Scientist: The target is a cupin domain protein from Burkholderiales: MTPEYKIQFEQMEWVEVGDGMRFKRFQQDELQLRLVEWDKAMVHPNWCLKGHIGYMVEGEVEIDIAGKVFNYKKGDVFVLPDGEAHKHRPKVLTEKAQFFAVEKVS

The starting nanobody, numbered sequentially rather than by an antibody scheme, is: QVQLVESGGGLVQAEGSLRLSCLVSGDTSNVLSIGWYRQAPGKQREFVARITISGRIKYADSVRGRFTISKDNSKKTLYLQMGSLQPEDTAVYYCRLVTYFDYWGQGTQVTVSS

Colleague: All structures and binding outcomes here are computed predictions, not measurements.

Scientist: True or false: the variant with L32V, Y100I and D102W binds less tightly than the starting design.

Colleague: True, it is predicted to bind less tightly. In CDR1, the shorter Val32 no longer reaches the target's His44. In CDR3, Ile100 trades the target's Cys48 for Glu103, while Trp102 adds its Val17 and Arg25. The binder's Ser33 and Arg50 also lose contacts with Val17, so no single cause stands out.

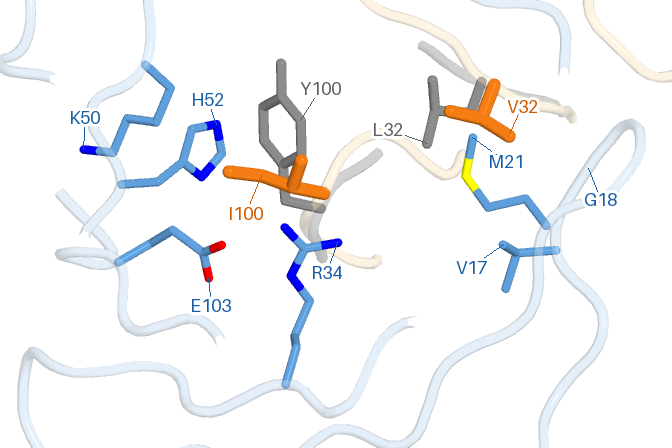
Y100I and L32V, with old side chains gray, new ones orange and target residues blue, including Val17, Met21, Arg34 and His52. Only one of the repeated predictions is pictured each time, with dashes for its possible hydrogen bonds; the description keeps to bonds found in a majority of the models.

Scientist: What would you expect from L32Y, T52I and Y100E?

Colleague: Expect much weaker binding, with no reliable bound arrangement to inspect. Ile52 in CDR2 lacks the hydroxyl that bonds to the target's Asp19, and Glu100 could bring negative charge near its Glu103. Both explanations are guesses.

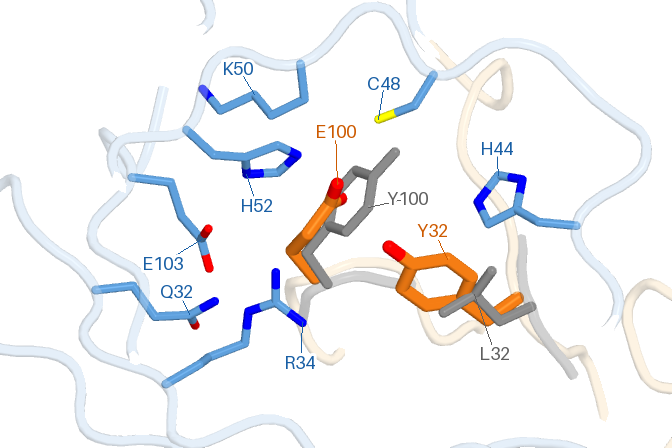
Y100E and L32Y with the target's Arg34, His44, His52 and Glu103.

Scientist: Is the interaction likely to be reinforced by T52N, T99I and D102E?

Colleague: No, it is likely to be badly undermined, and the binder's placement is uncertain. The original Thr52 fits against the target's Gly18 and Asp19, whereas Thr99 only grazes its Phe23 and Asp102 touches its Val15. Disturbing Thr52 is a plausible cause, though unproven.

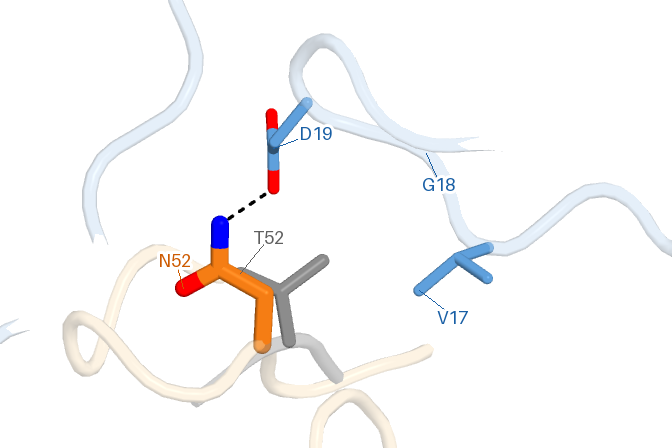
T52N with the target's Val17, Gly18 and Asp19.

Scientist: Does the S33N, R96Y variant bind more strongly or more weakly?

Colleague: More weakly, by prediction. Asn33 keeps serine's hydrogen bond to the target's Val17 backbone but loses the close fit, and residue 96 remains peripheral. New bonds from CDR3 to the target's Arg25 apparently fail to offset lost contact with its Val15 and Val17.

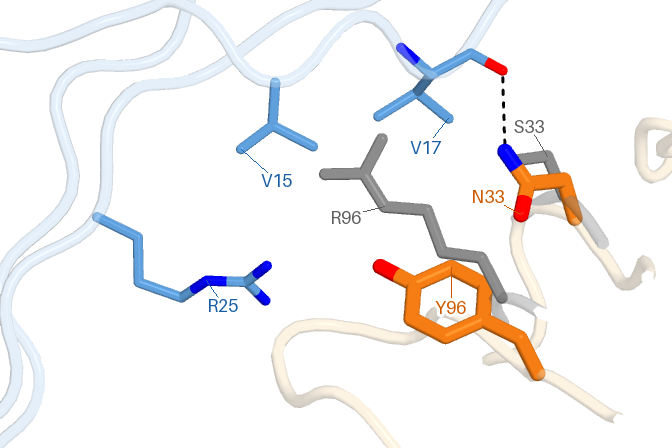
S33N and R96Y with the target's Val15, Val17 and Arg25.

Scientist: If we introduce T52S, I53W and Y100D, should the binder improve?

Colleague: No, expect a decline. Ser52 still bonds to the target's Asp19 but loses its fit against Gly18, while Trp53 gains contacts. Asp100 forms a salt bridge with the target's Arg34, yet sits near the like-charged Glu103 and gives up tyrosine's contacts with Cys48, Lys50 and His52. That may be a poor exchange.

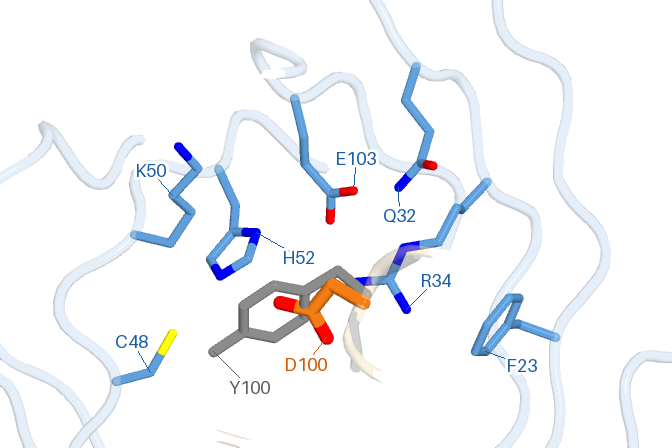
Y100D with the target's Arg34, Cys48, Lys50, His52 and Glu103.

Scientist: True or false: the I53L, Y100L variant binds less tightly.

Colleague: False; predicted binding is roughly equal, so the starting design remains the current lead. Leu53 meets the target's Pro45 as isoleucine does. Leu100 keeps the backbone hydrogen bond to the target's Gln32 and loses only Cys48, suggesting that an aromatic ring is optional here.

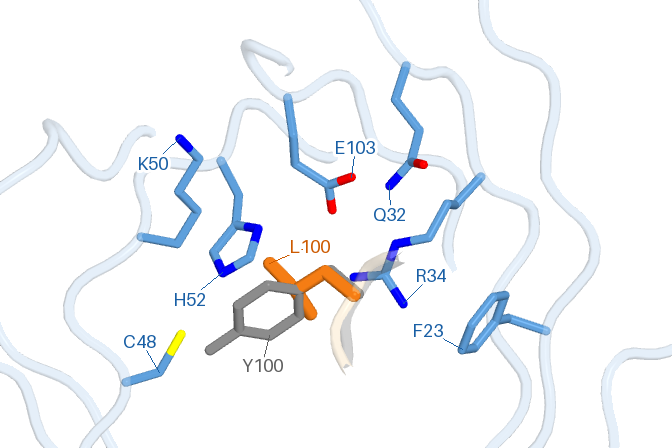
Y100L with the target's Gln32, Arg34, Cys48, Lys50 and His52.

Scientist: What would you expect from L32K, T99A and F101V?

Colleague: Expect roughly unchanged binding, and the current lead stays. Lys32 still lies against the target's Val17 and Met21 and now hydrogen-bonds to His44. Val101 touches the target's Arg25 instead of Gln32 and Val105, and Ala99 remains marginal. Gains and losses may cancel.

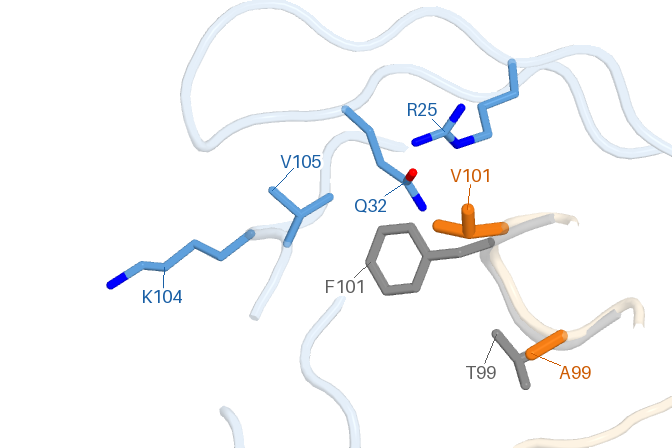
F101V and T99A with the target's Arg25, Gln32 and Val105.

Scientist: Are V98I and D102I likely to reinforce the interaction?

Colleague: Yes, it is likely reinforced, and this becomes the current lead. Ile98 keeps the target's Phe23 and shifts from Val15 to Val17. Ile102 reaches Val15, Phe23 and Arg25, where aspartate meets only Val15. Covering this largely hydrophobic strand surface with nonpolar side chains probably outweighs the binder's Arg50 losing its hold on Val17.

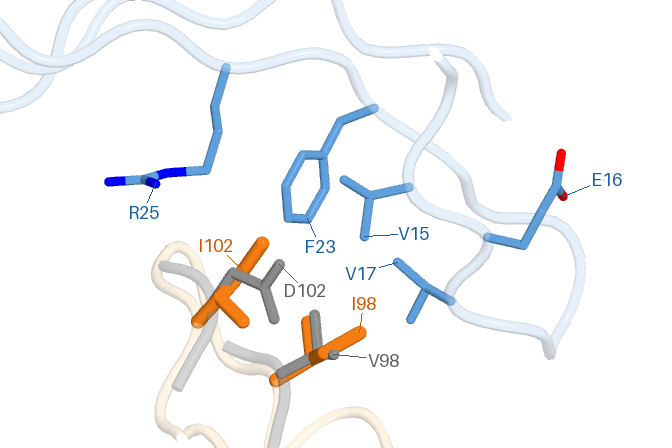
V98I and D102I with the target's Val15, Val17, Phe23 and Arg25.

Scientist: Is the S33G, R56S variant a stronger binder than the current lead, or a weaker one?

Colleague: Neither; it is predicted to bind equivalently and is not kept. Gly33 loses serine's hydrogen bond to the target's Val17, and Ser56 loses arginine's salt bridge to its Asp19. Both interactions seem dispensable.

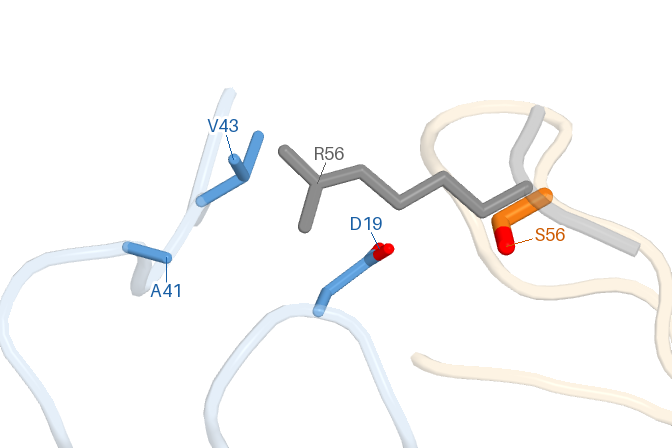
R56S with the target's Asp19, Ala41 and Val43.

Scientist: Should we expect S29D and Y100V to improve the binder?

Colleague: Yes, improvement is expected, and both are carried forward. Val100 keeps the backbone bond to the target's Gln32 and the contact with His52, exchanging Cys48 and Lys50 for Arg34 and Glu103. Asp29 in CDR1 only brushes the target's Trp47 and Leu49, much as serine brushes Asn46. The contacts do not clearly explain the gain.

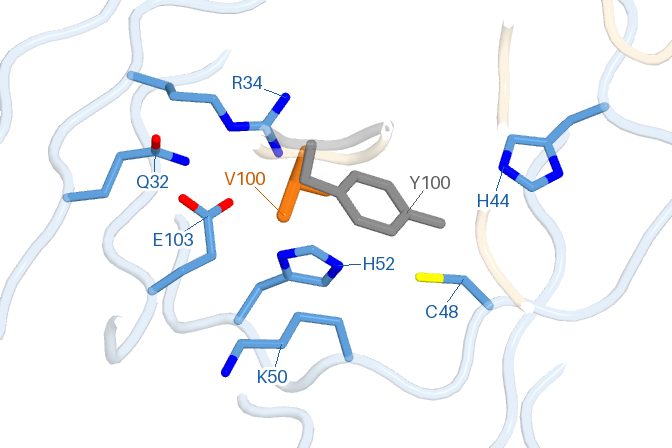
Y100V with the target's Gln32, Arg34, His52 and Glu103.

Scientist: True or false: the D29F, F101Y variant binds less tightly than the current lead.

Colleague: True, it is modelled as weaker. Phe29 settles against the target's Trp47 and Leu49, and Tyr101 gains a hydrogen bond to its Lys104 backbone while losing Lys50. These contacts look reasonable and leave the decline unexplained.

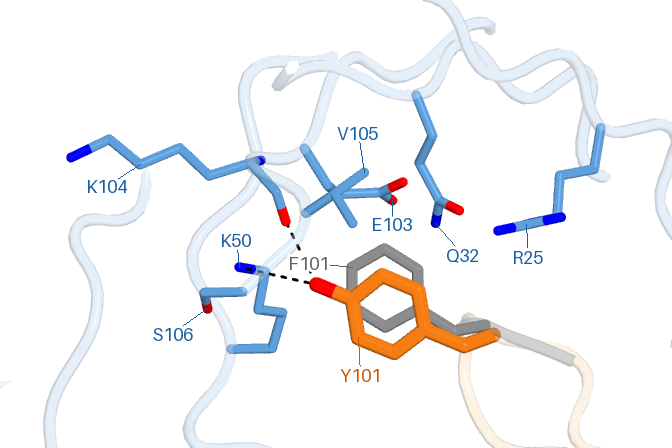
F101Y with the target's Gln32, Lys50, Lys104 and Val105.

Scientist: What would you expect from S54R and I102R?

Colleague: Expect much weaker binding. Arg54 reaches the target's Ala41 backbone but loses serine's side-chain hydrogen bond to Asp19. Arg102 gives up the target's Phe23 and places positive charge beside its Arg25. Either change could be costly.

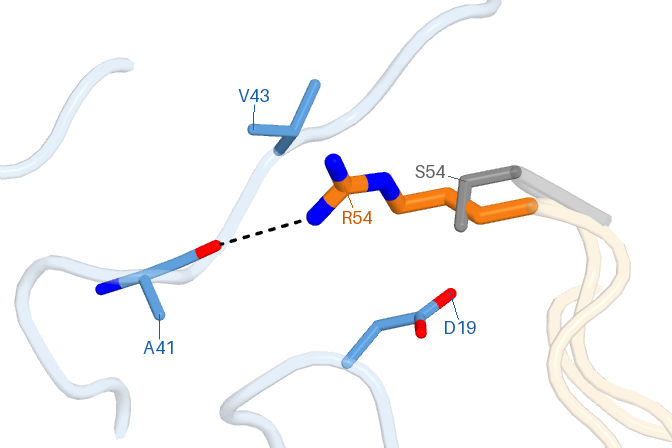
S54R with the target's Asp19, Ala41 and Val43.

Scientist: Is the interaction likely to be reinforced by L32Y, R56S and T99D?

Colleague: Yes, it is likely reinforced, giving a new current lead. Tyr32 leaves the target's Val17, keeps Met21 and adds a hydrogen bond to His44. Ser56 drops the salt bridge to Asp19, and Asp99 makes no lasting contact. Although the binder's Ser33 lets go of Val17, its Asp29 now engages the target's Asn46, Cys48 and Leu49, which may explain the gain. Tyr32 evidently need not cause the collapse seen alongside T52I and Y100E.

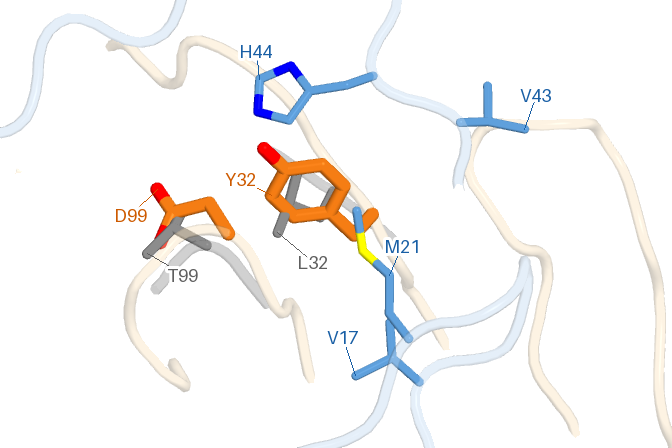
L32Y and T99D with the target's Val17, Met21 and His44.

Scientist: Which better describes the T52L, S54Y variant: stronger than the current lead, or weaker?

Colleague: Far weaker, in the prediction. Both changes remove hydrogen bonds to the target's Asp19. Tyr54 bonds to the backbone of its Val43 and His44 instead, apparently a poor substitute for small hydroxyl side chains holding that carboxylate.

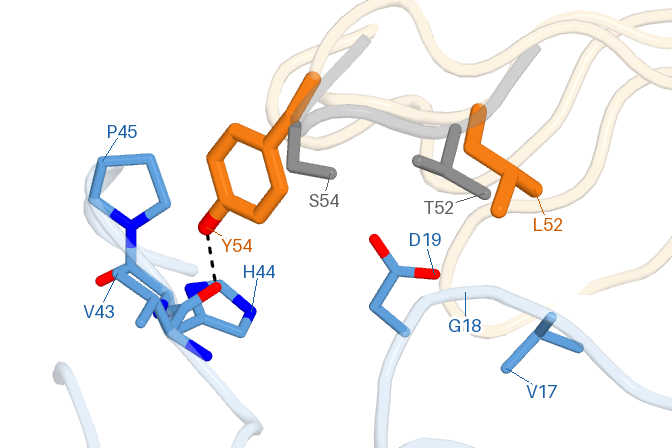
S54Y and T52L with the target's Asp19, Val43, His44 and Pro45.

Scientist: If we introduce D29E, T52Y and V100D, should the binder improve?

Colleague: No, expect a steep decline. The longer Glu29 loses aspartate's bonds to the target's Asn46 and Leu49, and Tyr52 loses the hydrogen bond to its Asp19. Asp100 pairs with the target's Arg34 but abandons Lys50, His52 and Glu103. All three regions suffer, so the blame may be shared.

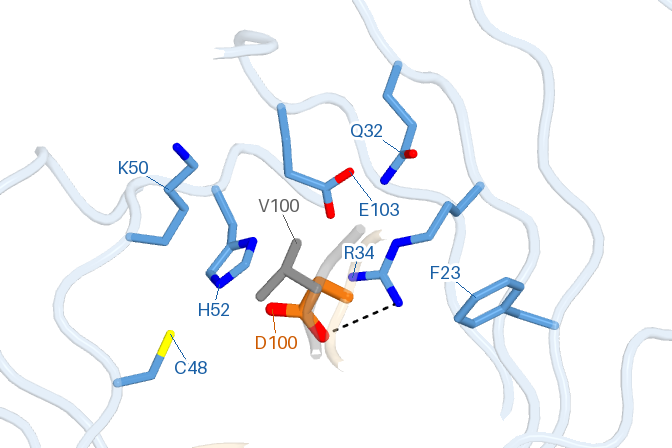
V100D with the target's Arg34, Lys50, His52 and Glu103.

Scientist: True or false: the D29S, I102D variant binds less tightly than the current lead.

Colleague: True, weaker binding is predicted with these starting residues restored. Ser29 only skims the target's Asn46 and Trp47, and the neighboring Asn30 loses its hydrogen bonds to both. Asp102 keeps the target's Arg25 but loses Val15 and Phe23, consistent with a hydrophobic preference there.

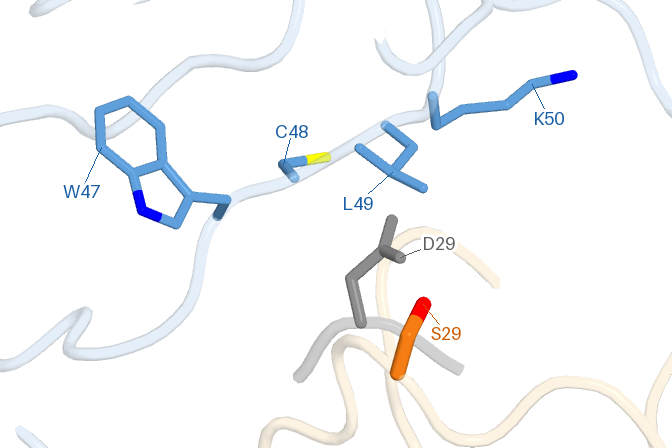
D29S with the target's Trp47, Cys48, Leu49 and Lys50.

Scientist: What would you expect from N30R and R50G?

Colleague: Expect much weaker binding. Arg30 forfeits asparagine's hydrogen bonds to the backbone of the target's Asn46 and Trp47, and its new salt bridge to Glu84 puts it near the like-charged Lys87. The binder's Arg50 hardly contacts the target, but glycine there might loosen the nanobody's own structure.

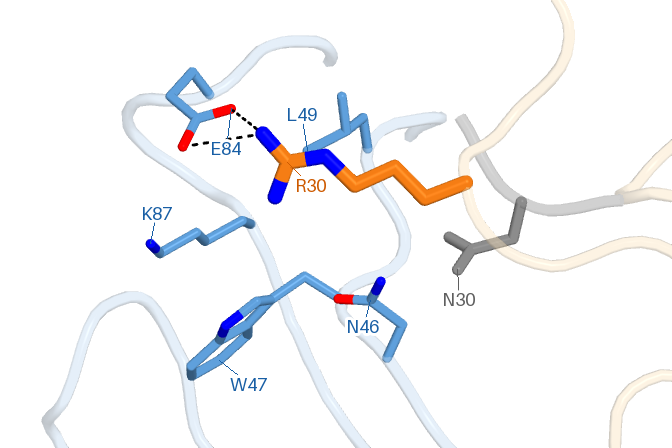
N30R, with the old binder overlaid on the new pose, beside the target's Asn46, Trp47, Glu84 and Lys87.

Scientist: Are S33R and S54I likely to reinforce the interaction?

Colleague: No, it is likely undermined. Arg33 gains a hydrogen bond to the target's Glu16 backbone, but Ile54 replaces serine's bonds to Asp19 with plain contact against Asp19, Val43 and Pro45. The binder's Asp29 and Asn30 also release the target's Asn46. Those lost bonds probably outweigh the gains.

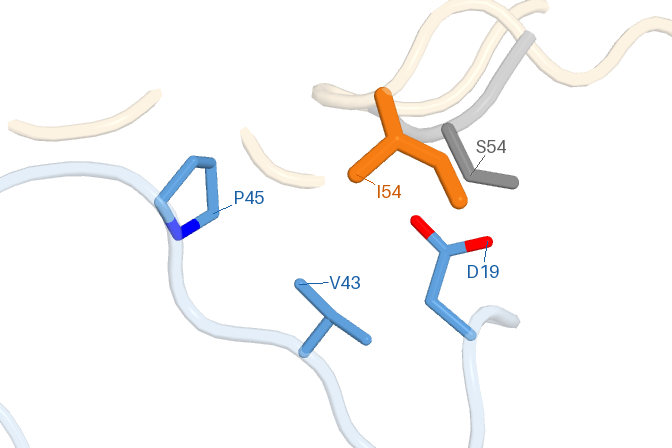
S54I with the target's Asp19, Val43 and Pro45.

Scientist: Which design is best overall?

Colleague: The one carrying S29D, L32Y, R56S, V98I, T99D, Y100V and D102I, which has a confidently modelled interface and is predicted to bind far better than the start: QVQLVESGGGLVQAEGSLRLSCLVSGDTDNVYSIGWYRQAPGKQREFVARITISGSIKYADSVRGRFTISKDNSKKTLYLQMGSLQPEDTAVYYCRLIDVFIYWGQGTQVTVSS

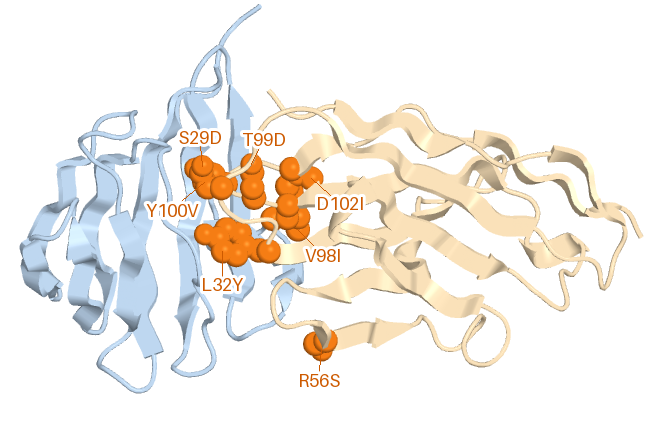
The final complex, with the target pale blue, the binder pale orange and side chains differing from the start as orange spheres.

Scientist: So what does this target want from a binder?

Colleague: The predictions favor short polar residues against its loops. In CDR1, Asp29 and Asn30 hydrogen-bond along the target's loop from Asn46 to Leu49, while Tyr32 meets its Met21 and His44. In CDR2, Thr52 and Ser54 hold the target's Asp19, with a hydrophobic residue at 53 against its Pro45.

For CDR3 they favor nonpolar side chains: Ile98 and Ile102 over the target's Val15, Val17 and Phe23, Val100 by its His52 with a backbone bond to Gln32, and Phe101 against its Val105. Binder positions 56 and 99 seem tolerant.

They disfavor replacing Thr52 or Ser54, longer side chains at 29 or 30, acids at 100 and charge at 102. Because the changes come in groups, these preferences are inferences, but a new salt bridge repeatedly fails to make up for lost packing or hydrogen bonds.